The target is the head decoration protein from Inquilinus.

Target sequence: MAHAQYSITPITGVDVLQAPSTVLGDFRGVKPATKVTGSNGVSYILALASANIAADTAIIVTAGTGSAAAGAGNYKTKVGEAVTTGQYFWAIGAAT

Starting nanobody, numbered sequentially like the target: EVQLVESGGGVVQPGGSLRLSCVASRITSDDDYLAWYRQTPGNQRDWLATIFEDGFIIYADSVKGRFTVSRDNAKNTVYLQMNSLRPEDTALYYCRDQWNGYWGQGTLVTVSS

Predicted complex (target, then binder):
């Protein structure tokens, strides 16, 4: 199967509630740094944690790469959802 | 199905260097999502770095600057270059198919005076 054809496909069906996982296939091949708007109108970005990050914590997501660590950035980990190094996760946009 | 074979492990002195290899075979694979992990006895496997299909690489903060990943597409091989090795780098090193979660058998690195 040619995954490249699906890696550029529409964001339709993306589940921004997907729990953090070390398996990129759980995210349907969406790459880190991909931004989506959830059904609640809130922005999300797929990130890969480069260090452990506590739940509900502001993060800096590196533009173009999606690498993320705790810091004063535009996204945060979800309430109740800590992530560990090497997990992919949907970060929620901080309040605008 | 993917088969992953790591090699290049051995014994080195602190401050030394090693290059590990991971050969991916038996694959209809445009699956370029390979990662390096390591494991010490009694602990979970720790993620070190992932290389993506476009050659982009993300490192764990703990190894950034000391470890470098590269790829040779002609050989279907991903390398882990480890520099400035420390005794705490002693571990069994694995490569992993990040798309499906399959593991290689691992190669042992021992850093000892």
């Amino acid at each position: 199967m040619a995954h490249a054809q699906y890696s550029i496909t529409p964001i339709t069906g993306v589940d921004v509630l997907q729990a953090p996982s070390t398996v990129l296939g759980d995210f349907r091949g969406v790459k880190p740094a991909t931004k989506v708007t959830g059904s609640n109108g809130v922005s999300y970005i797929l990130a890969l944690a480069s260090a452990n990050i506590a739940a509900d914590t502001a993060i800096i997501v590196t533009a173009g790469t999606g690498s993320a660590a705790a810091g004063a950035g535009n996204y945060k980990t979800k309430v109740g959802e800590a992530v560990t190094t090497g997990q992919y996760f949907w970060a929620i946009g901080a309040a605008t | 199905e993917v088969q992953l074979v790591e090699s290049g492990g051995g014994v080195v002195q602190p401050g030394g260097s090693l290059r590990l290899s991971c050969v991916a075979s038996r694959i209809t694979s445009d699956d370029d999502y390979l990662a390096w992990y390591r494991q010490t006895p009694g602990n979970q496997r720790d993620w070190l770095a992932t290389i993506f299909e476009d050659g982009f690489i993300i490192y764990a903060d703990s190894v950034k600057g000391r470890f470098t990943v590269s790829r040779d597409n002609a050989k279907n091989t991903v390398y882990l270059q480890m520099n400035s090795l420390r005794p705490e780098d002693t571990a069994l090193y694995y490569c992993r198919d990040q798309w499906n979660g399959y593991w290689g058998q691992g190669t042992l690195v021992t850093v000892s005076s």

All structures are models, and computation rather than experiment decides whether an edit strengthens binding, weakens it or leaves it alone.

The first mutant changes the nanobody's isoleucine 58 to valine and is predicted to bind better. In CDR2, Ile58 rests against target Leu48, Thr65 and Ser67, and valine keeps all three partners. It is similarly branched and hydrophobic but one carbon smaller, so it may fit this surface more easily. This mutant becomes the working design.

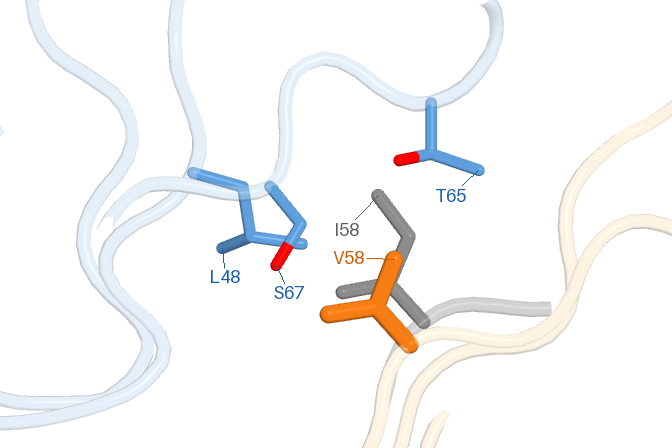
Isoleucine 58 to valine, with the old side chain in gray, the new one in orange and target Leu48, Thr65 and Ser67 in blue. In every panel, a dashed line is a polar contact in that particular model; the description keeps to bonds found in a majority of the models.

Threonine 50 to serine, valine 58 to arginine and asparagine 100 to serine together have a strongly negative predicted effect. No reliable complex emerges. In the working design, Thr50 of CDR2 grazes target Tyr88, and Asn100 of CDR3 grazes target Val23. A long, charged arginine seems a poor match for the packing site beside target Leu48, although any of the edits could contribute.

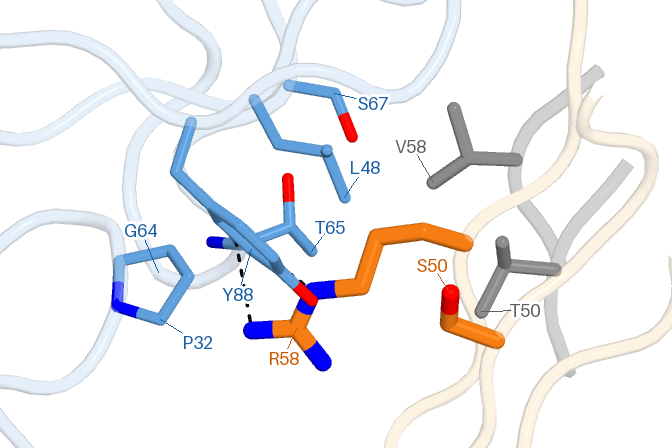
Valine 58 to arginine and threonine 50 to serine, with target Leu48, Thr65, Ser67 and Tyr88.

With threonine 50 to serine and glutamate 53 to leucine, the nanobody is predicted to bind much worse. Its placement on the target becomes uncertain. Leucine cannot form the salt bridge that Glu53 of CDR2 makes with target Lys31, and serine lacks threonine's methyl group near target Tyr88. How much each loss matters is unresolved.

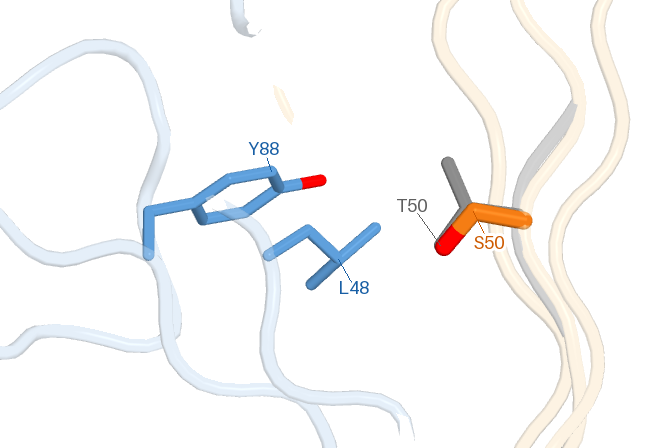
Threonine 50 to serine near target Leu48 and Tyr88, with the mutant laid onto the earlier pose.

Combining threonine 50 to isoleucine, tryptophan 99 to proline and asparagine 100 to aspartate is predicted to be very harmful. The mutant cannot be positioned with confidence. In CDR3, Trp99 lies against target Leu24 and Gly29 and makes a backbone hydrogen bond with target Gly25. Proline removes the large ring and constrains the backbone, which could disturb this pairing, but the changes at two lightly contacting positions may also matter.

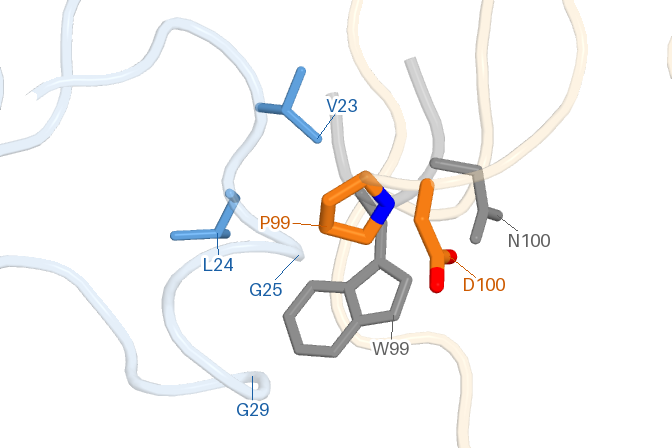
Tryptophan 99 to proline and asparagine 100 to aspartate, with target Val23, Leu24, Gly25 and Gly29.

For glutamate 53 to lysine with glycine 101 to serine, the predicted effect is strongly negative. The model gives no dependable binding arrangement. Lysine puts a positive charge where glutamate paired with target Lys31, so repulsion is plausible. Serine also adds a side chain where Gly101 of CDR3 brushes target Val23.

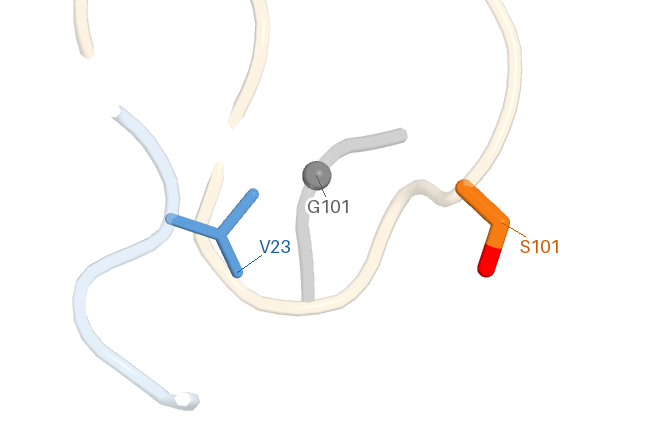
Glycine 101 to serine beside target Val23, with the mutant laid onto the earlier pose.

Changing arginine 96 to lysine is predicted to be harmful. Both residues reach from CDR3 to hydrogen-bond with target Thr22, including its backbone, yet elsewhere framework Asp61 loses its packing against target Ala51. Arginine's broad, flat guanidinium group may hold the nanobody in a better orientation than lysine's single amino group does.

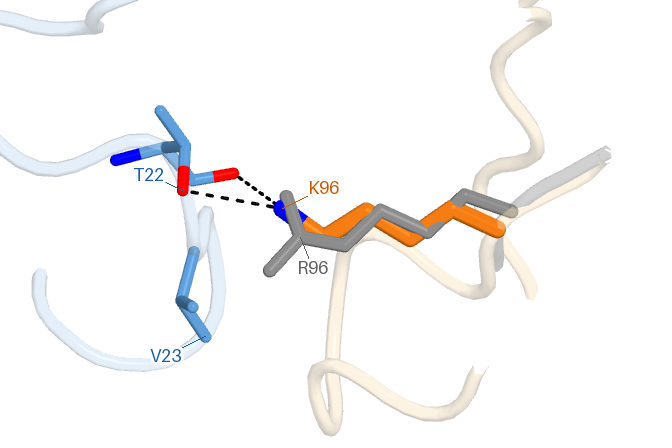
Arginine 96 to lysine, with target Thr22 and Val23.

A mutant carrying threonine 50 to serine and glycine 101 to alanine is predicted to bind worse. Ser50 lightly touches target Leu48 as well as Tyr88, and Ala101 keeps glycine's faint contact with target Val23. The nanobody shifts on the target, suggesting that these small residues influence how it sits despite contributing little contact themselves.

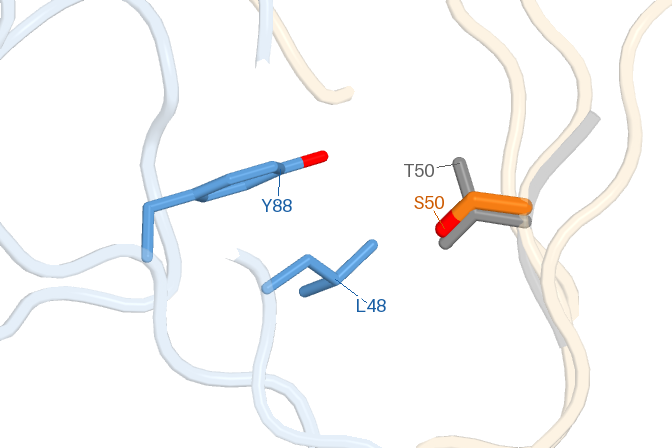
Threonine 50 to serine, with target Leu48 and Tyr88.

Pairing arginine 96 to lysine with glycine 101 to glutamate has a large negative predicted effect. No trustworthy complex is obtained. The lysine edit alone is less damaging and preserves the bonds to target Thr22, so glutamate appears to add to the harm. It may fit poorly beside hydrophobic target Val23, or CDR3 may benefit from glycine's flexibility.

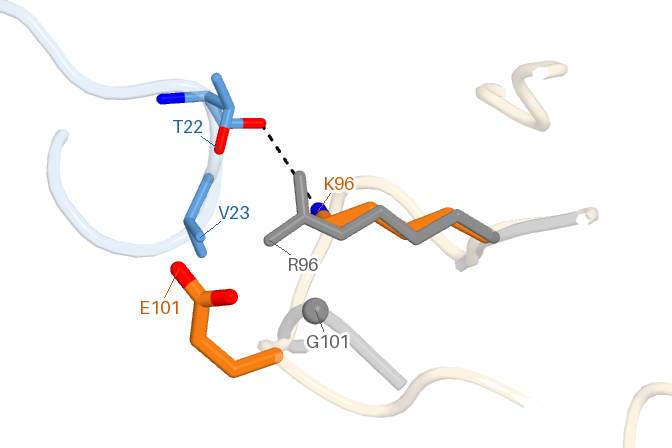
Arginine 96 to lysine and glycine 101 to glutamate, with target Thr22 and Val23.

Three CDR2 edits, phenylalanine 52 to tyrosine, glutamate 53 to glutamine and valine 58 to leucine, are together predicted to be very harmful. The binding position is left unsettled. Tyrosine adds a hydroxyl to a ring that lies against target Pro32, Leu48 and Thr65, while leucine enlarges and reshapes another side chain beside Leu48. Crowding is possible, and glutamine also gives up the charge that paired with target Lys31.

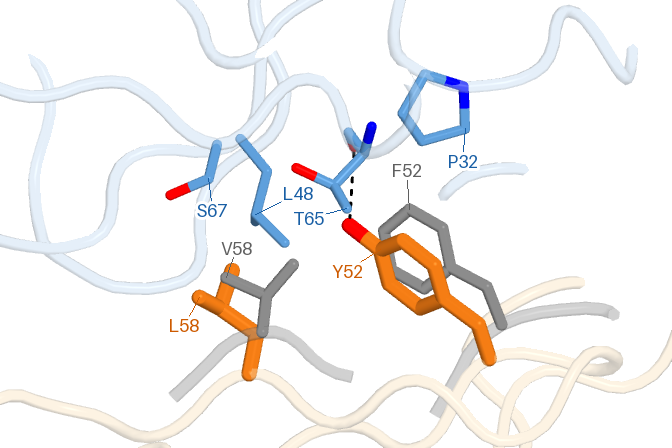
Phenylalanine 52 to tyrosine and valine 58 to leucine, with target Pro32, Leu48, Thr65 and Ser67.

With phenylalanine 52 to glutamine and asparagine 100 to arginine, the nanobody is predicted to bind much better. Gln52 keeps the contact with target Thr65 but gives up Pro32 and Leu48, and Arg100, like asparagine, only skims target Val23. Elsewhere, the nanobody's Gln98 gains packing against target Tyr88, while its Phe56 leaves target Gly64. Removing the ring may let CDR3 settle more closely, though the contacts do not fully explain so large a gain or assign it to either edit. Both edits enter the working design.

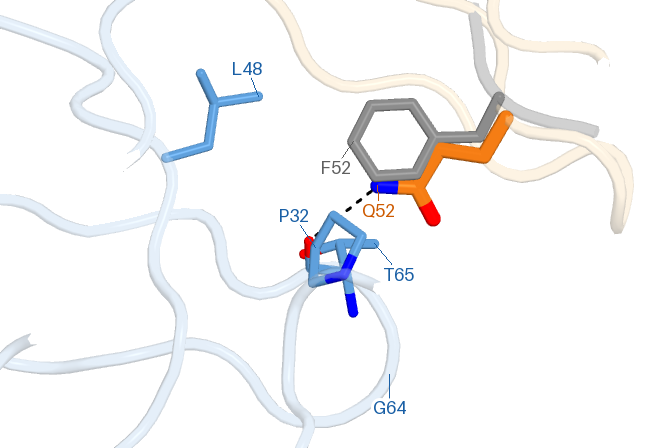
Phenylalanine 52 to glutamine, with target Pro32, Leu48, Gly64 and Thr65.

The predicted effect of tyrosine 33 to lysine, threonine 50 to aspartate and phenylalanine 56 to tyrosine is strongly negative. In CDR1, Tyr33 spans target Leu24 and Pro32, whereas lysine reaches only Leu24. Tyr56 preserves the CDR2 contact with target Thr65. Asp50 gains packing on target Leu48 and a hydrogen bond to target Tyr88, but the nanobody's Gln98 no longer packs against that tyrosine. The new bond may not repay the lost packing and the cost of placing charges on a largely nonpolar surface.

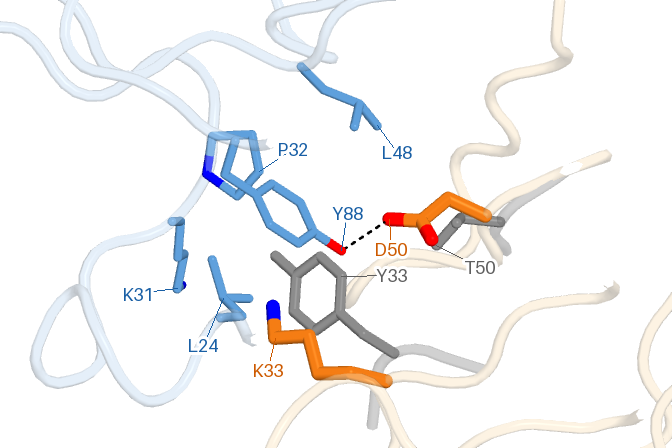
Tyrosine 33 to lysine and threonine 50 to aspartate, with target Leu24, Lys31, Pro32, Leu48 and Tyr88.

On its own, threonine 50 to serine is predicted to be harmful. Both side chains make only marginal contact with target Tyr88, so the contacts offer no explanation. Threonine's methyl group may fill a small space or steady the nanobody's own strand. This edit could therefore account for part of the losses in the earlier mutants that contain it.

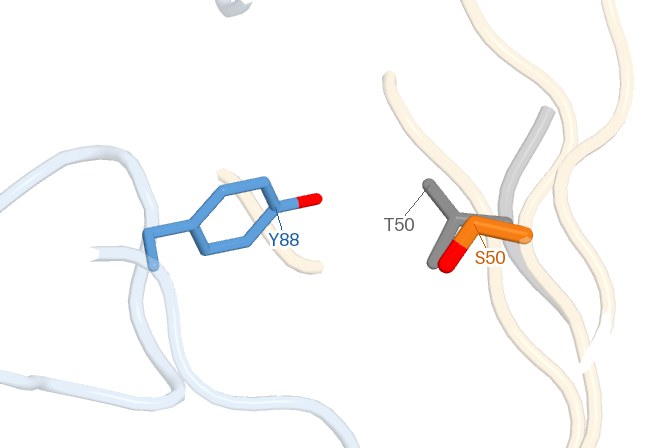
Threonine 50 to serine beside target Tyr88.

Aspartate 30 to glutamate with aspartate 54 to leucine is predicted to be harmless, with no clear gain. Neither residue at CDR1 position 30 makes a persistent contact, and leucine loses only the glancing touch of Asp54, in CDR2, on target Gly64. Both positions seem peripheral, and the working design is unchanged.

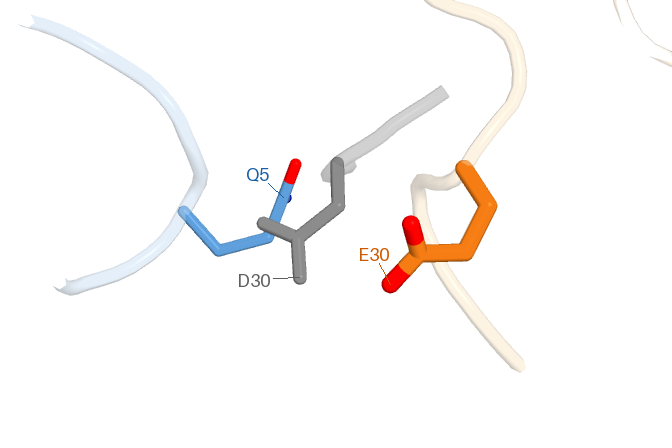
Aspartate 30 to glutamate with target Gln5, the old nanobody laid onto the new pose.

The mutant combining glutamate 53 to aspartate, glycine 55 to aspartate and tryptophan 99 to tyrosine is predicted to bind better. The shorter Asp53 loses the salt bridge to target Lys31, while Asp55 just reaches target Thr65, where glycine had no stable contact. Tyr99 gives up target Gly29 and Lys31 but keeps the packing on Leu24 and Gly25 and the backbone bond to Gly25. Within CDR2, Phe56 gains target Pro32 as Gln52 leaves target Thr65. The salt bridge thus appears dispensable here, and the repacking may supply the benefit, though no single edit can be credited. All three are carried into the working design.

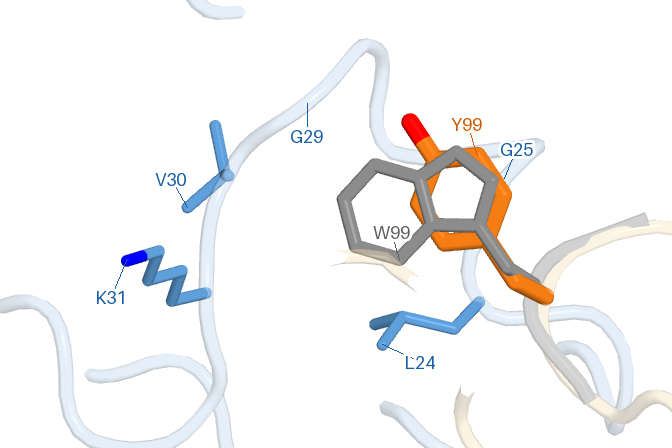
Tryptophan 99 to tyrosine, with target Leu24, Gly25, Gly29, Val30 and Lys31.

For tyrosine 99 to proline with glycine 101 to arginine, the predicted effect is negative. Pro99 only brushes target Val23, Leu24 and Gly25, and the backbone bond to Gly25 disappears. The nanobody's Arg96 also loses its bond to the backbone of target Thr22. Arg101 does pack against target Val23 and form a salt bridge with target Asp26, and the nanobody's Asp31 gains another with target Lys31. These charge pairs apparently fail to make up for the loosened hold of CDR3 on the target backbone.

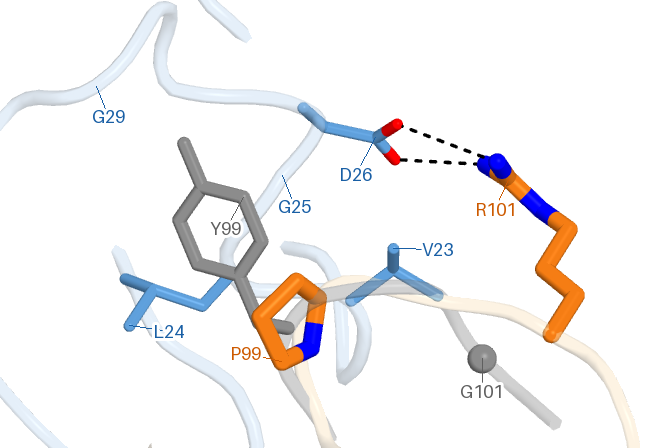
Tyrosine 99 to proline and glycine 101 to arginine, with target Val23, Leu24, Gly25, Asp26 and Gly29.

Changing glutamine 98 to methionine is predicted to be very harmful. Methionine keeps the backbone bond to target Leu24 but loses both the hydrogen bond and the packing with target Tyr88. The bond from the nanobody's Arg96 to the backbone of target Thr22 goes too. Because the two side chains are similar in size, glutamine's polar amide is probably what matters, securing CDR3 to the tyrosine.

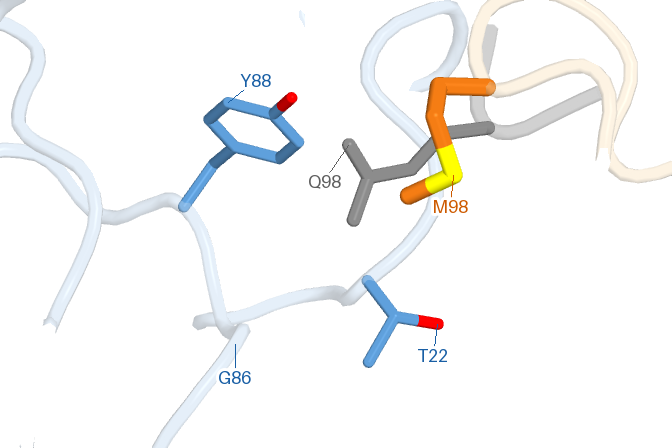
Glutamine 98 to methionine, with target Thr22, Gly86 and Tyr88.

With tyrosine 33 to asparagine and threonine 50 to proline, the nanobody is predicted to bind much worse. The complex cannot be modelled reliably. Asparagine is probably too small and polar to replace the ring across target Leu24 and Pro32, and proline may distort the nanobody strand near target Tyr88. Either could be responsible.

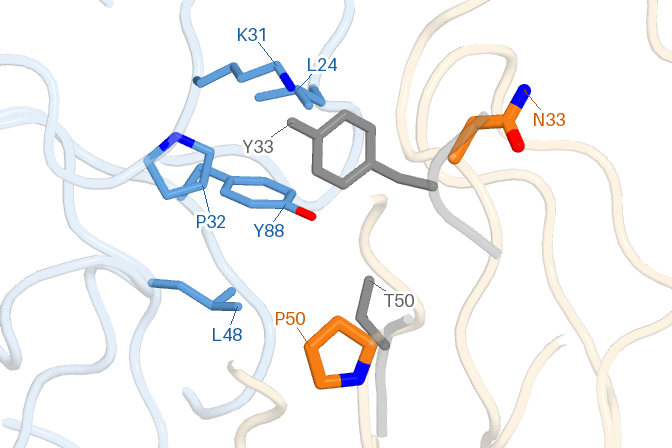
Tyrosine 33 to asparagine and threonine 50 to proline, with target Leu24, Lys31, Pro32, Leu48 and Tyr88.

The predicted effect of arginine 100 to leucine is neutral, and the working design keeps arginine. Both side chains merely graze target Val23, so the positive charge seems unnecessary. This hints that the earlier large gain owes more to Gln52, although a benefit from simply replacing Asn100 remains possible.

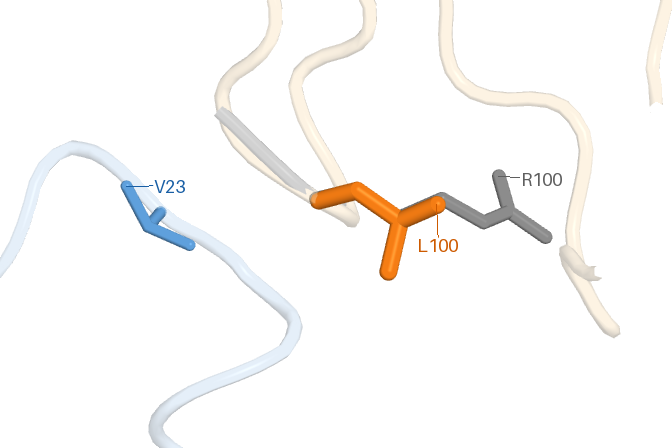
Arginine 100 to leucine beside target Val23.

The best design overall carries Gln52, Asp53, Asp55, Val58, Tyr99 and Arg100. It is predicted to bind much better than the starting nanobody, and its interface is modelled with confidence.

Final sequence: EVQLVESGGGVVQPGGSLRLSCVASRITSDDDYLAWYRQTPGNQRDWLATIQDDDFIVYADSVKGRFTVSRDNAKNTVYLQMNSLRPEDTALYYCRDQYRGYWGQGTLVTVSS

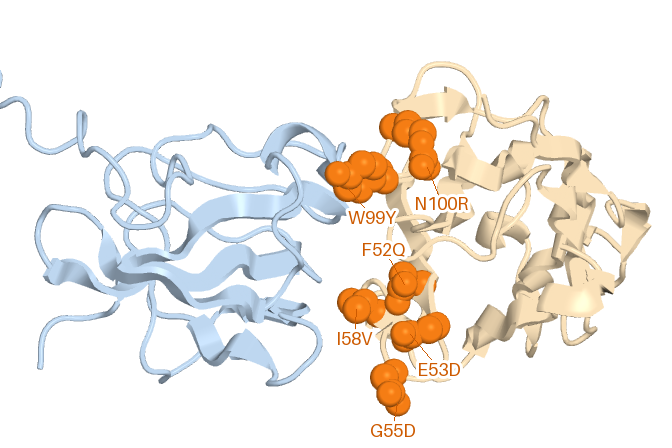
The final complex, with the target in pale blue, the nanobody in pale orange and the side chains that differ from the start as orange spheres.

Against this target, the predictions favor a CDR3 that hydrogen-bonds along the stretch from Thr22 to Gly25. Arginine suits nanobody position 96, facing target Thr22. Glutamine at 98 pairs with the backbone of target Leu24 while bonding to and packing against target Tyr88, and an aromatic residue at 99 covers Leu24 and pairs with the Gly25 backbone.

Beside this, the favored design lays Tyr33 across target Leu24 and Pro32, Phe56 against Pro32 and Thr65, and a compact, branched Val58 against Leu48, Thr65 and Ser67. It keeps threonine at 50 and has glutamine in place of a ring at 52. Two framework residues, never varied, complete the interface: Trp47 packs on target Leu48, Thr85 and Gly86, and Asp61 hydrogen-bonds to target Ser50.

The predictions argue directly against serine at nanobody position 50, lysine at 96 and methionine at 98. On the weaker evidence of combined edits, they also disfavor removing the ring at 33, larger residues at 58, proline at 50 or 99, and replacing Gly101. Positions 30, 54 and 100 appear tolerant, and salt bridges to target Lys31 or Asp26 seem to count for less than preserving the hydrogen bonds and packing of CDR3.